The target is a nuclear transport factor 2 family protein from Nocardia vinacea.

Target sequence: MKSDSKVLDADRARRAAMVGADIGVLEQLLADDLVLVHASARVDTKETLLSAIKSGAVNYLSIDTSDESCRYLGDNVAVLSGVSAVSAEVDGSVLALTNRFVIAWHRTEKGWQAVHWQSTGLRQKPR

Starting binder, a 64-residue minibinder: QSNSAAIRYALLYIIDYIFYIILLLEDAGDDDDDDDDDDDDEELEEQYEKAQKILERLAKKAKQ

The two are predicted to dock like this:
Amino acid sequence: MKSDSKVLDADRARRAAMVGADIGVLEQLLADDLVLVHASARVDTKETLLSAIKSGAVNYLSIDTSDESCRYLGDNVAVLSGVSAVSAEVDGSVLALTNRFVIAWHRTEKGWQAVHWQSTGLRQKPR
Amino acid sequence: QSNSAAIRYALLYIIDYIFYIILLLEDAGDDDDDDDDDDDDEELEEQYEKAQKILERLAKKAKQ
Repeated sequence: MKSDSKVLDADRARRAAMVGADIGVLEQLLADDLVLVHASARVDTKETLLSAIKSGAVNYLSIDTSDESCRYLGDNVAVLSGVSAVSAEVDGSVLALTNRFVIAWHRTEKGWQAVHWQSTGLRQKPR
Repeated sequence: QSNSAAIRYALLYIIDYIFYIILLLEDAGDDDDDDDDDDDDEELEEQYEKAQKILERLAKKAKQ
């Protein structure tokens, strides 16, 4: 069986690509029909997310996860959950937020791709 | 123009951030107790005001 740890590696690559604004890697790791539900309840798409990063409208500075749990539903579906602490720069200001997240990953010939991504806001804690 | 699109994407993000804060402030009433939650509310309210200023600045730019 192909390694189940590949989902955690894929998610690490996703976070790094968002911080590095690596659109090519993100295009590989995000399904074309991705559904992204923000903590605001706004439903978003792969195209809009990537355009925001590519344009510099949102500059992710750090994305750190903890409390990860990965559930495998057969060979081709994995549900990854955890807590994500995000810092991003928008219009010259740094904004920080913390979310509980769930990302459903689907294994394809191209590798694991995120197909559904949901976030729920959590209160920030000082370091 | 590309500046216009970037401003619209930034507006989406800041609006999401504002609602994220609103939902957290609303949820604080459900967790009612006397402890350190007051300090967290003050920080969220500061972030709310910061985000509102960013929203106003971006809205001005979008009218260009």

Every structure here is a prediction, and every verdict on binding is computed from those structures rather than measured.

The first mutant carries Y13F. Tyr13, on the binder's first helix, lies against a largely hydrophobic patch formed by the target's Val58, Tyr60, Ala88, Val90 and Leu95. The mutation is expected to enhance affinity over the starting design. Phe13 stays against Val58, Val90 and Leu95, although in this model it no longer reaches Tyr60 or Ala88. The gain probably comes from removing the hydroxyl, which makes no hydrogen bond to the target and is costly to shield from water among nonpolar side chains. Y13F is carried forward.

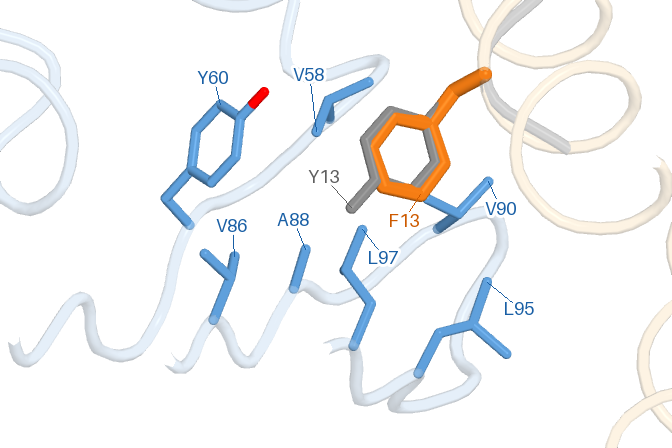
Y13F beside the target's Val58, Tyr60, Ala88, Val90 and Leu95, with the old side chain in gray, the new one in orange and target residues in blue. Only one of the repeated predictions is pictured each time, with dashes for its possible hydrogen bonds; the text counts only contacts that most of the models share.

D40E/I54V changes two residues of the binder's second helix. Asp40 rests against the target's Arg123, and Ile54 against its Ser93. By the model, this mutant is about as likely to bind as the best design so far. Glu40 forms a salt bridge with Arg123, while the shorter Val54 only grazes the target's Val90, Asp91 and Ser93. A small gain may offset a small loss, or neither change may matter much. Neither is kept.

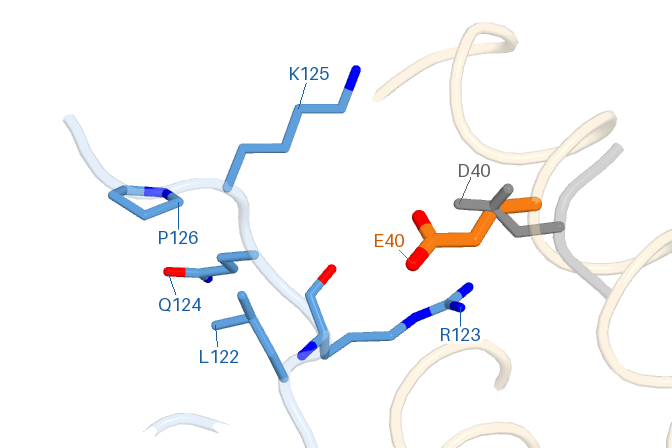
D40E near the target's segment from Leu122 to Pro126.

In S2Y/L12A, one mutation falls in the loop at the binder's N-terminus, where Ser2 has no lasting contact with the target. The other falls on the first helix, where Leu12 leans on the target's Arg42. This mutant is more likely to bind, by the model, than the best design so far. The binder settles into a shifted pose, with Tyr2 lying along the target's Ser55, Gly56 and Ala57, and Ala12 fitting against His38 as well as Arg42. The binder's Ala5 and Ala6 now meet the target's Thr48 and Ser51, respectively.

The shift has costs too. The binder's Arg8 comes close to the like charge of the target's Arg42, its Tyr9 leaves Ser51, and its Asp16 loses close packing with Ser40 and Arg42. Plausibly the tyrosine adds contact surface while the alanine lets the helix seat more closely, but the two arrive together and neither can be credited alone. Both join Y13F in the best design so far.

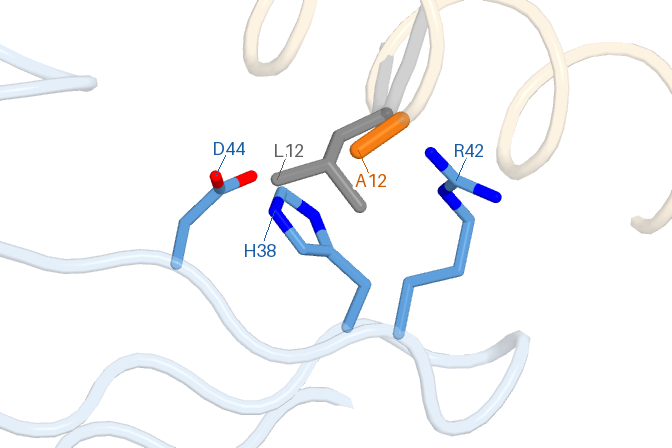
L12A with the target's His38, Arg42 and Asp44, the old binder laid onto the new pose.

The next mutant is L24V. In the shifted pose, the binder's Leu24 lies late in the first helix, along Arg123, Gln124 and Lys125 of the target's C-terminal loop. Shortening it is expected to reduce affinity. Val24 still touches Gln124 and Lys125 but loses Arg123. Arginine and lysine have long hydrocarbon stems that a leucine can cover, and valine probably covers them less well. Its branching next to the backbone also makes it less suited to a helix. Leu24 stays.

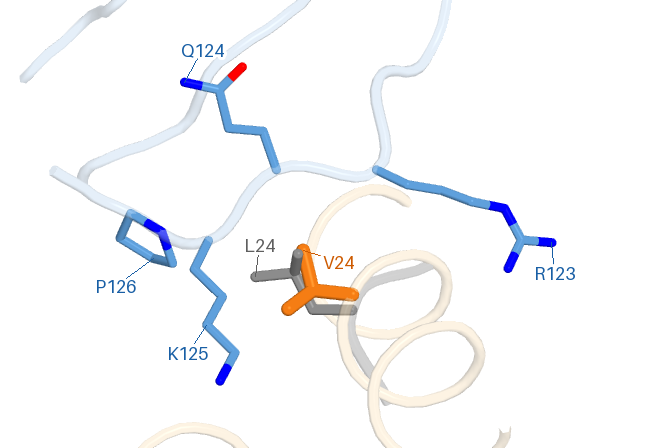
L24V alongside the target's Arg123, Gln124, Lys125 and Pro126.

D40E now appears alone, in a setting where the binder's Asp40 forms a salt bridge with the target's Lys125. Predicted affinity is essentially unchanged from the best design so far. Glu40 preserves the bridge and adds some packing against the lysine. Either acid can apparently reach this flexible partner, so the extra methylene brings little, and Asp40 is retained.

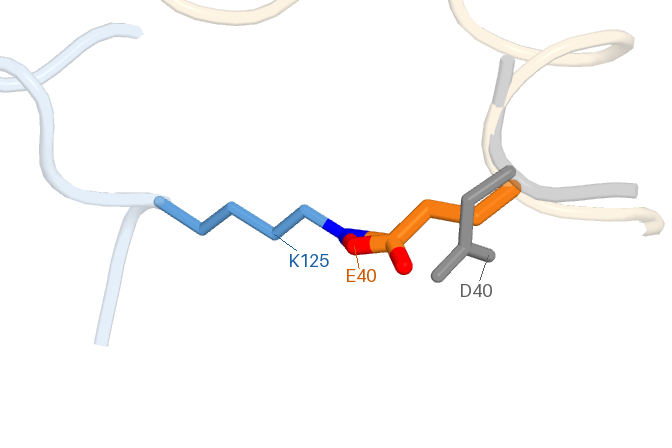
D40E and the target's Lys125.

D27E/K61M alters both binder helices. Asp27, on the first, touches the target's Arg123, while Lys61, on the second, just brushes its Asp91. The model makes this mutant neither more nor less likely to bind than the best design so far. Glu27 adds a salt bridge to its contact with Arg123, Met61 makes no persistent contact, and the binder's Arg57 gains packing against Asp91. Charge pairs that are open to water often yield little net benefit, which may be why the new bridge goes unrewarded. The pair is not adopted.

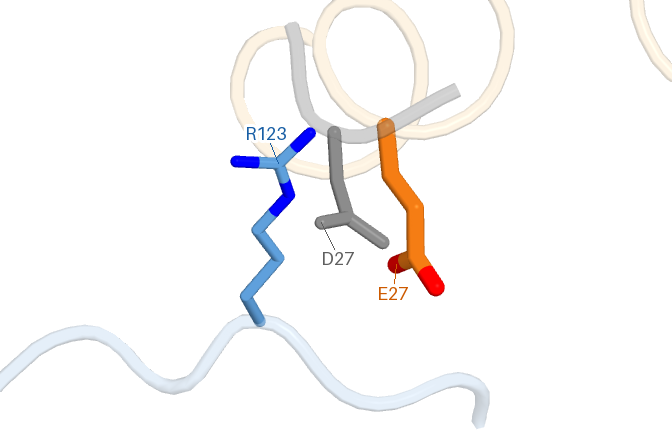
D27E next to the target's Arg123.

L23M/D35E combines a mutation at the interface with one away from it. Leu23, on the binder's first helix, sits against the target's Gly121 and Arg123, whereas Asp35, in the acidic loop between the helices, has no stable partner on the target. The expected effect on affinity is negligible. Met23 keeps the leucine's contacts and also reaches the target's Leu122, and Glu35 remains unengaged. Both substitutions preserve the chemistry of the original residue, which probably explains the tie. The best design so far is unchanged.

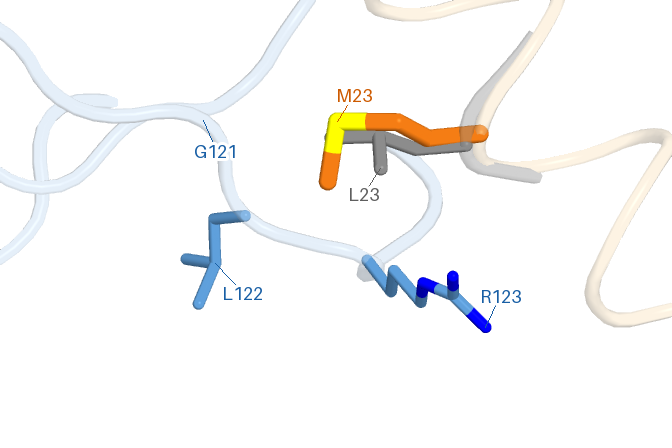
L23M with the target's Gly121, Leu122 and Arg123.

D31E concerns Asp31, at the end of the binder's first helix, which makes no regular contact with the target. The mutant is as likely to bind, by the model, as the best design so far. Glu31 finds no partner either, as one might expect when one acid replaces another outside the interface. The mutation is left behind.

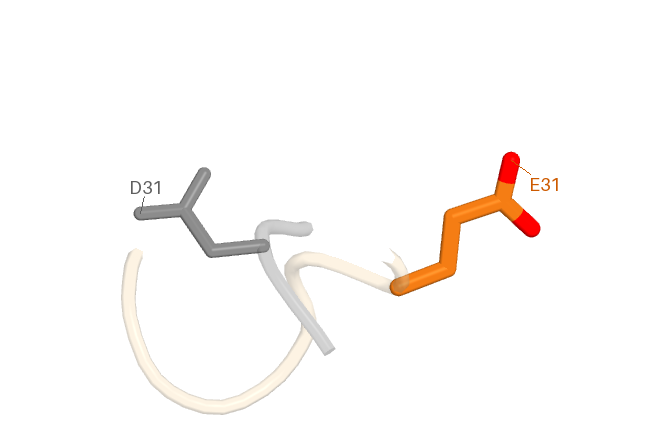
D31E, with the old binder laid onto the new pose and no target residue near enough to be drawn.

Y17F/L24V changes two residues of the binder's first helix. Tyr17 lies along the target strand carrying Leu95, Ala96 and Leu97, and Leu24 along the target's Arg123, Gln124 and Lys125. Together the mutations are expected to reduce affinity relative to the best design so far. Phe17 keeps the tyrosine's contacts. Val24 touches Gln124, Lys125 and Pro126 but again loses Arg123, and the binder's Asp16 slips away from the target's Ala39. Since L24V is unfavorable alone, it could account for the decline, leaving the effect of Y17F unresolved. Both are discarded.

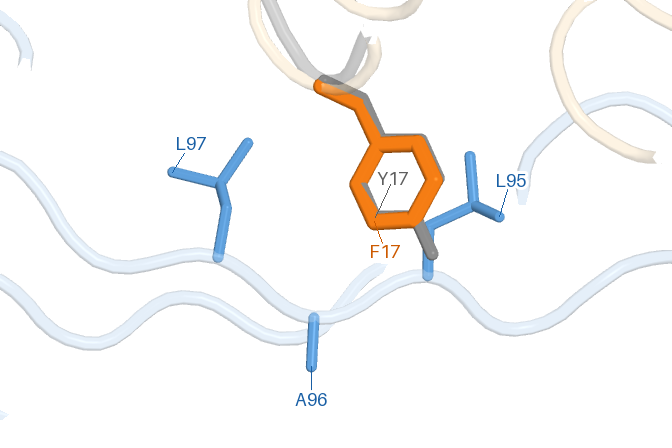
Y17F beside the target's Leu95, Ala96 and Leu97.

A12W places the largest side chain where the binder's Ala12 nestles against the target's His38 and Arg42. By the model, the mutant is less likely to bind than the best design so far. Trp12 touches the same target residues, but one helical turn away the binder's Arg8 loses its salt bridge with Asp44 and its hydrogen bond to the backbone of Val43. Arg8 also moves away from the like charge of Arg42, though that relief is evidently not enough. The bulky ring probably crowds this part of the interface, a reading consistent with the earlier gain when leucine gave way to alanine as part of a pair. Ala12 is kept.

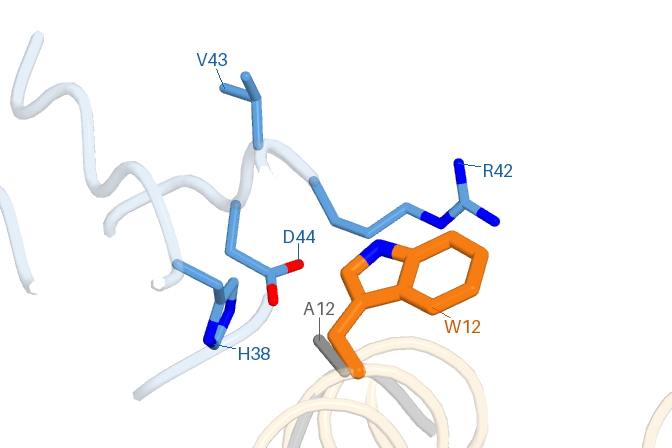
A12W among the target's His38, Arg42, Val43 and Asp44.

The mutant A10Y/L23R enlarges two side chains on the binder's first helix. Ala10 is only in faint contact with the target's Ala57 and Val58, and Leu23 rests on its Gly121 and Arg123. This mutant is far less likely to bind, by the model, than the best design so far. Tyr10 reaches the target's Ala57, Val90 and Asp91 and forms a hydrogen bond with Asp91, while Arg23 retains Gly121 but loses Arg123. Elsewhere, the binder's Ala5 and Arg8 gain contact with the target's Glu47 and Thr48, respectively, while its Asp16 parts from Ala39 and its Ile54 from Asp91.

Arg23 may be repelled by the target's Arg123, at a site that accepts uncharged leucine or methionine. Tyr10 may also wedge into a space that suits a small residue, despite its new hydrogen bond. The two effects cannot be separated, and neither mutation is kept.

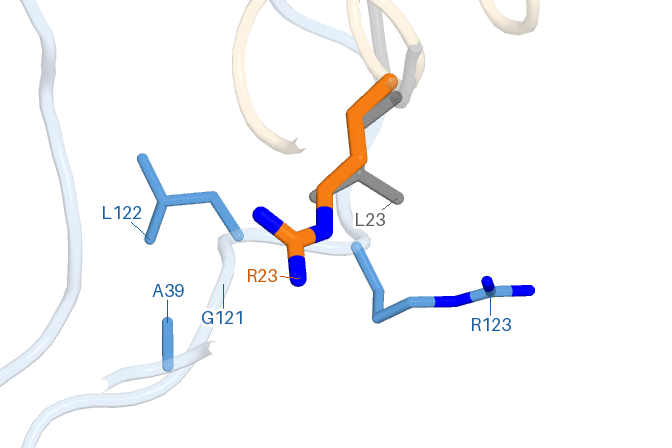
L23R with the target's Ala39, Gly121, Leu122 and Arg123.

A28L enlarges Ala28, which lies near the end of the binder's first helix without consistently touching the target. No appreciable change in affinity is expected. Leu28 also fails to settle against the target, and the binder's Asp16 loses its contact with the target's Ala39 at no evident cost. Added hydrophobic bulk seems to achieve little without a surface to cover, and Ala28 remains.

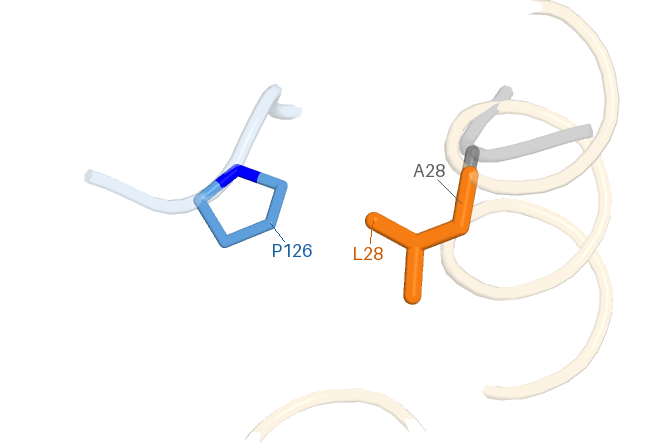
A28L near the target's Pro126.

D27Q removes the negative charge from the binder's Asp27, which touches the target's Arg123. The modelled likelihood of binding stays about level with the best design so far. Gln27 maintains the contact. With aspartate, glutamine and, in a double mutant, glutamate all faring alike, charge at this position appears to matter little. Asp27 is left in place.

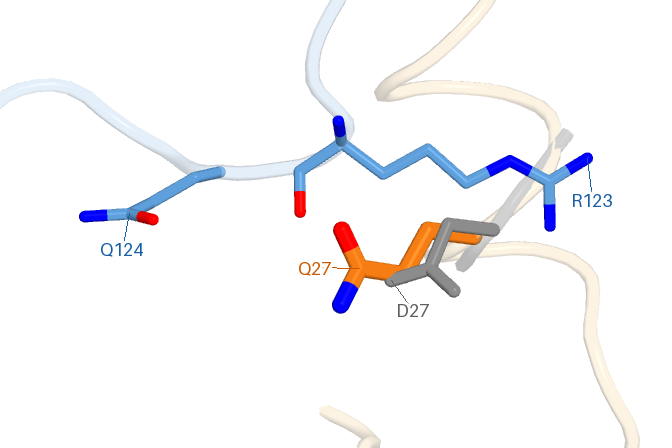
D27Q beside the target's Arg123 and Gln124.

L24V/A62Y pairs the shortening of the binder's Leu24, which spans the target's Arg123, Gln124 and Lys125, with the enlargement of Ala62, which sits clear of the target at the end of the second helix. The combination is expected to reduce affinity compared with the best design so far. Val24 now touches only Lys125, and Tyr62 stays out of the interface. As in the other mutants carrying L24V, lost coverage of the target's loop is the likely cause. The pair is dropped.

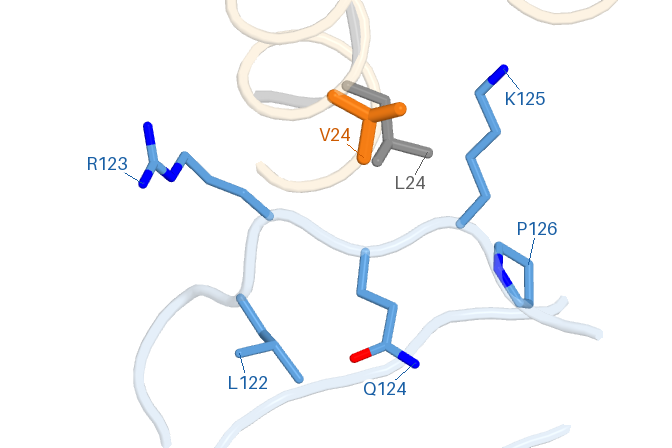
L24V against the target's segment from Leu122 to Pro126.

L23M is then tested by itself, replacing the binder leucine that contacts the target's Gly121 and Arg123. It is expected neither to enhance nor to reduce affinity noticeably. Met23 once more adds the target's Leu122 to those contacts, so a wider reach is not necessarily an advantage. The two flexible hydrophobic residues seem interchangeable here, and Leu23 stays.

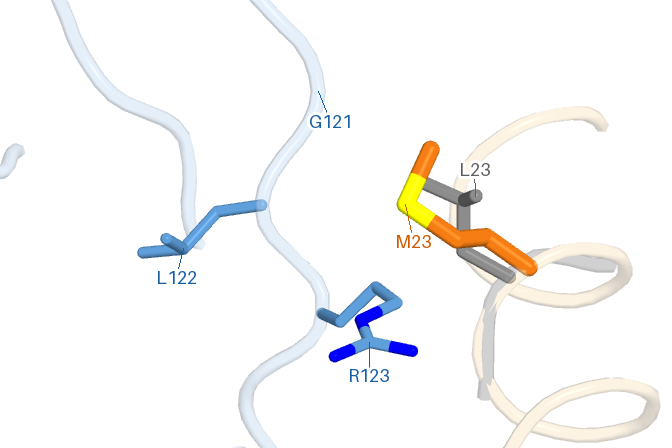
L23M alongside the target's Gly121, Leu122 and Arg123.

A6G/L24F alters opposite ends of the binder's first helix. Ala6 fits against Ser51 and Ala52 on a target helix, and Leu24 against the target's Arg123, Gln124 and Lys125. The model finds this mutant less likely to bind than the best design so far. Gly6 only skims the target's Thr48, Ser51, Ala52 and Ala57, whereas Phe24 keeps the leucine's partners, and the binder's Ala10 moves into firmer contact with Ala57. Glycine gives up a well-placed methyl group and tends to destabilize helices, so it is a plausible cause, although a poorer fit of the rigid phenyl ring cannot be excluded. Neither mutation is carried forward.

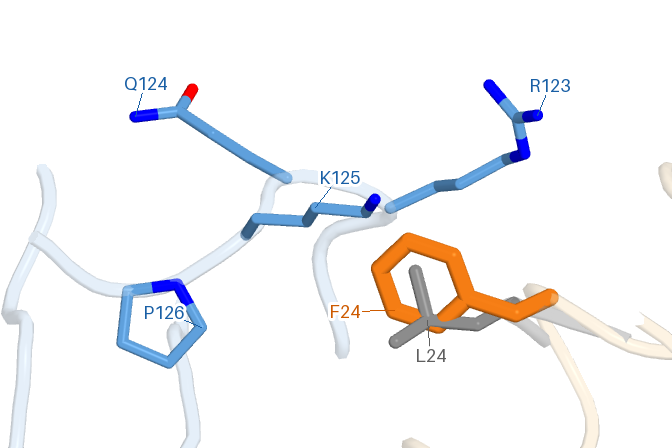
L24F with the target's Arg123, Gln124, Lys125 and Pro126.

The best design overall is S2Y/L12A/Y13F. By the model, it is far more likely to bind than the starting design, and its interface is predicted with confidence.

Final binder sequence: QYNSAAIRYALAFIIDYIFYIILLLEDAGDDDDDDDDDDDDEELEEQYEKAQKILERLAKKAKQ

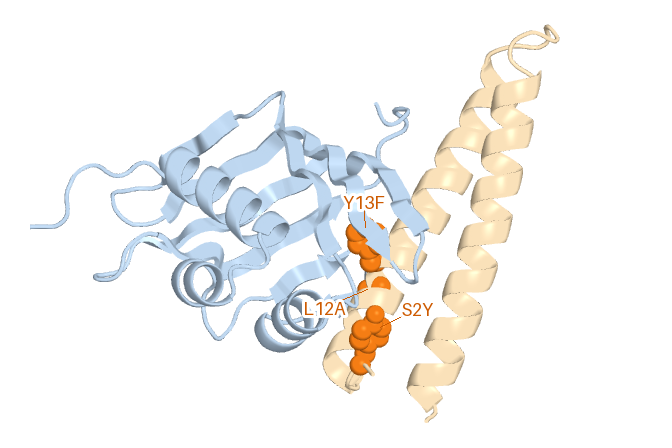
The whole final complex, with the target in pale blue, the binder in pale orange and the side chains that differ from the start as orange spheres.

For this target, the predictions favor an interface carried mainly by the binder's first helix, with aromatic residues at its center. Position 13 prefers phenylalanine to tyrosine, and in the final model its ring lies among the target's Val58, Tyr60, Val86, Ala88, Val90, Leu95 and Leu97. The binder's Tyr9 contacts the target from His38 to Val58 and forms a hydrogen bond with Tyr60, its Tyr17 follows Leu95 to Leu97, and its Tyr20 reaches Leu97, Thr98, Gln124 and Pro126. Polar anchors come from the binder's Asp16, hydrogen-bonded to the target's His38 and Ser40, and its Arg8, paired with Asp44. Of these supporting residues only Tyr17 is ever mutated, and never alone, so their importance is inferred from the structure.

Around this center, the predictions favor alanine at binder position 12, facing the target's His38 and Arg42, together with tyrosine at position 2, along its Ser55 to Ala57. Against the target's C-terminal loop they favor leucine at position 24 and either leucine or methionine at position 23. They argue against tryptophan at 12 and valine at 24, and against the combinations A10Y/L23R and A6G/L24F, so the alanines at 6 and 10 are best left alone. Adjusting peripheral acids, or enlarging residues that do not reach the target, brings no predicted gain.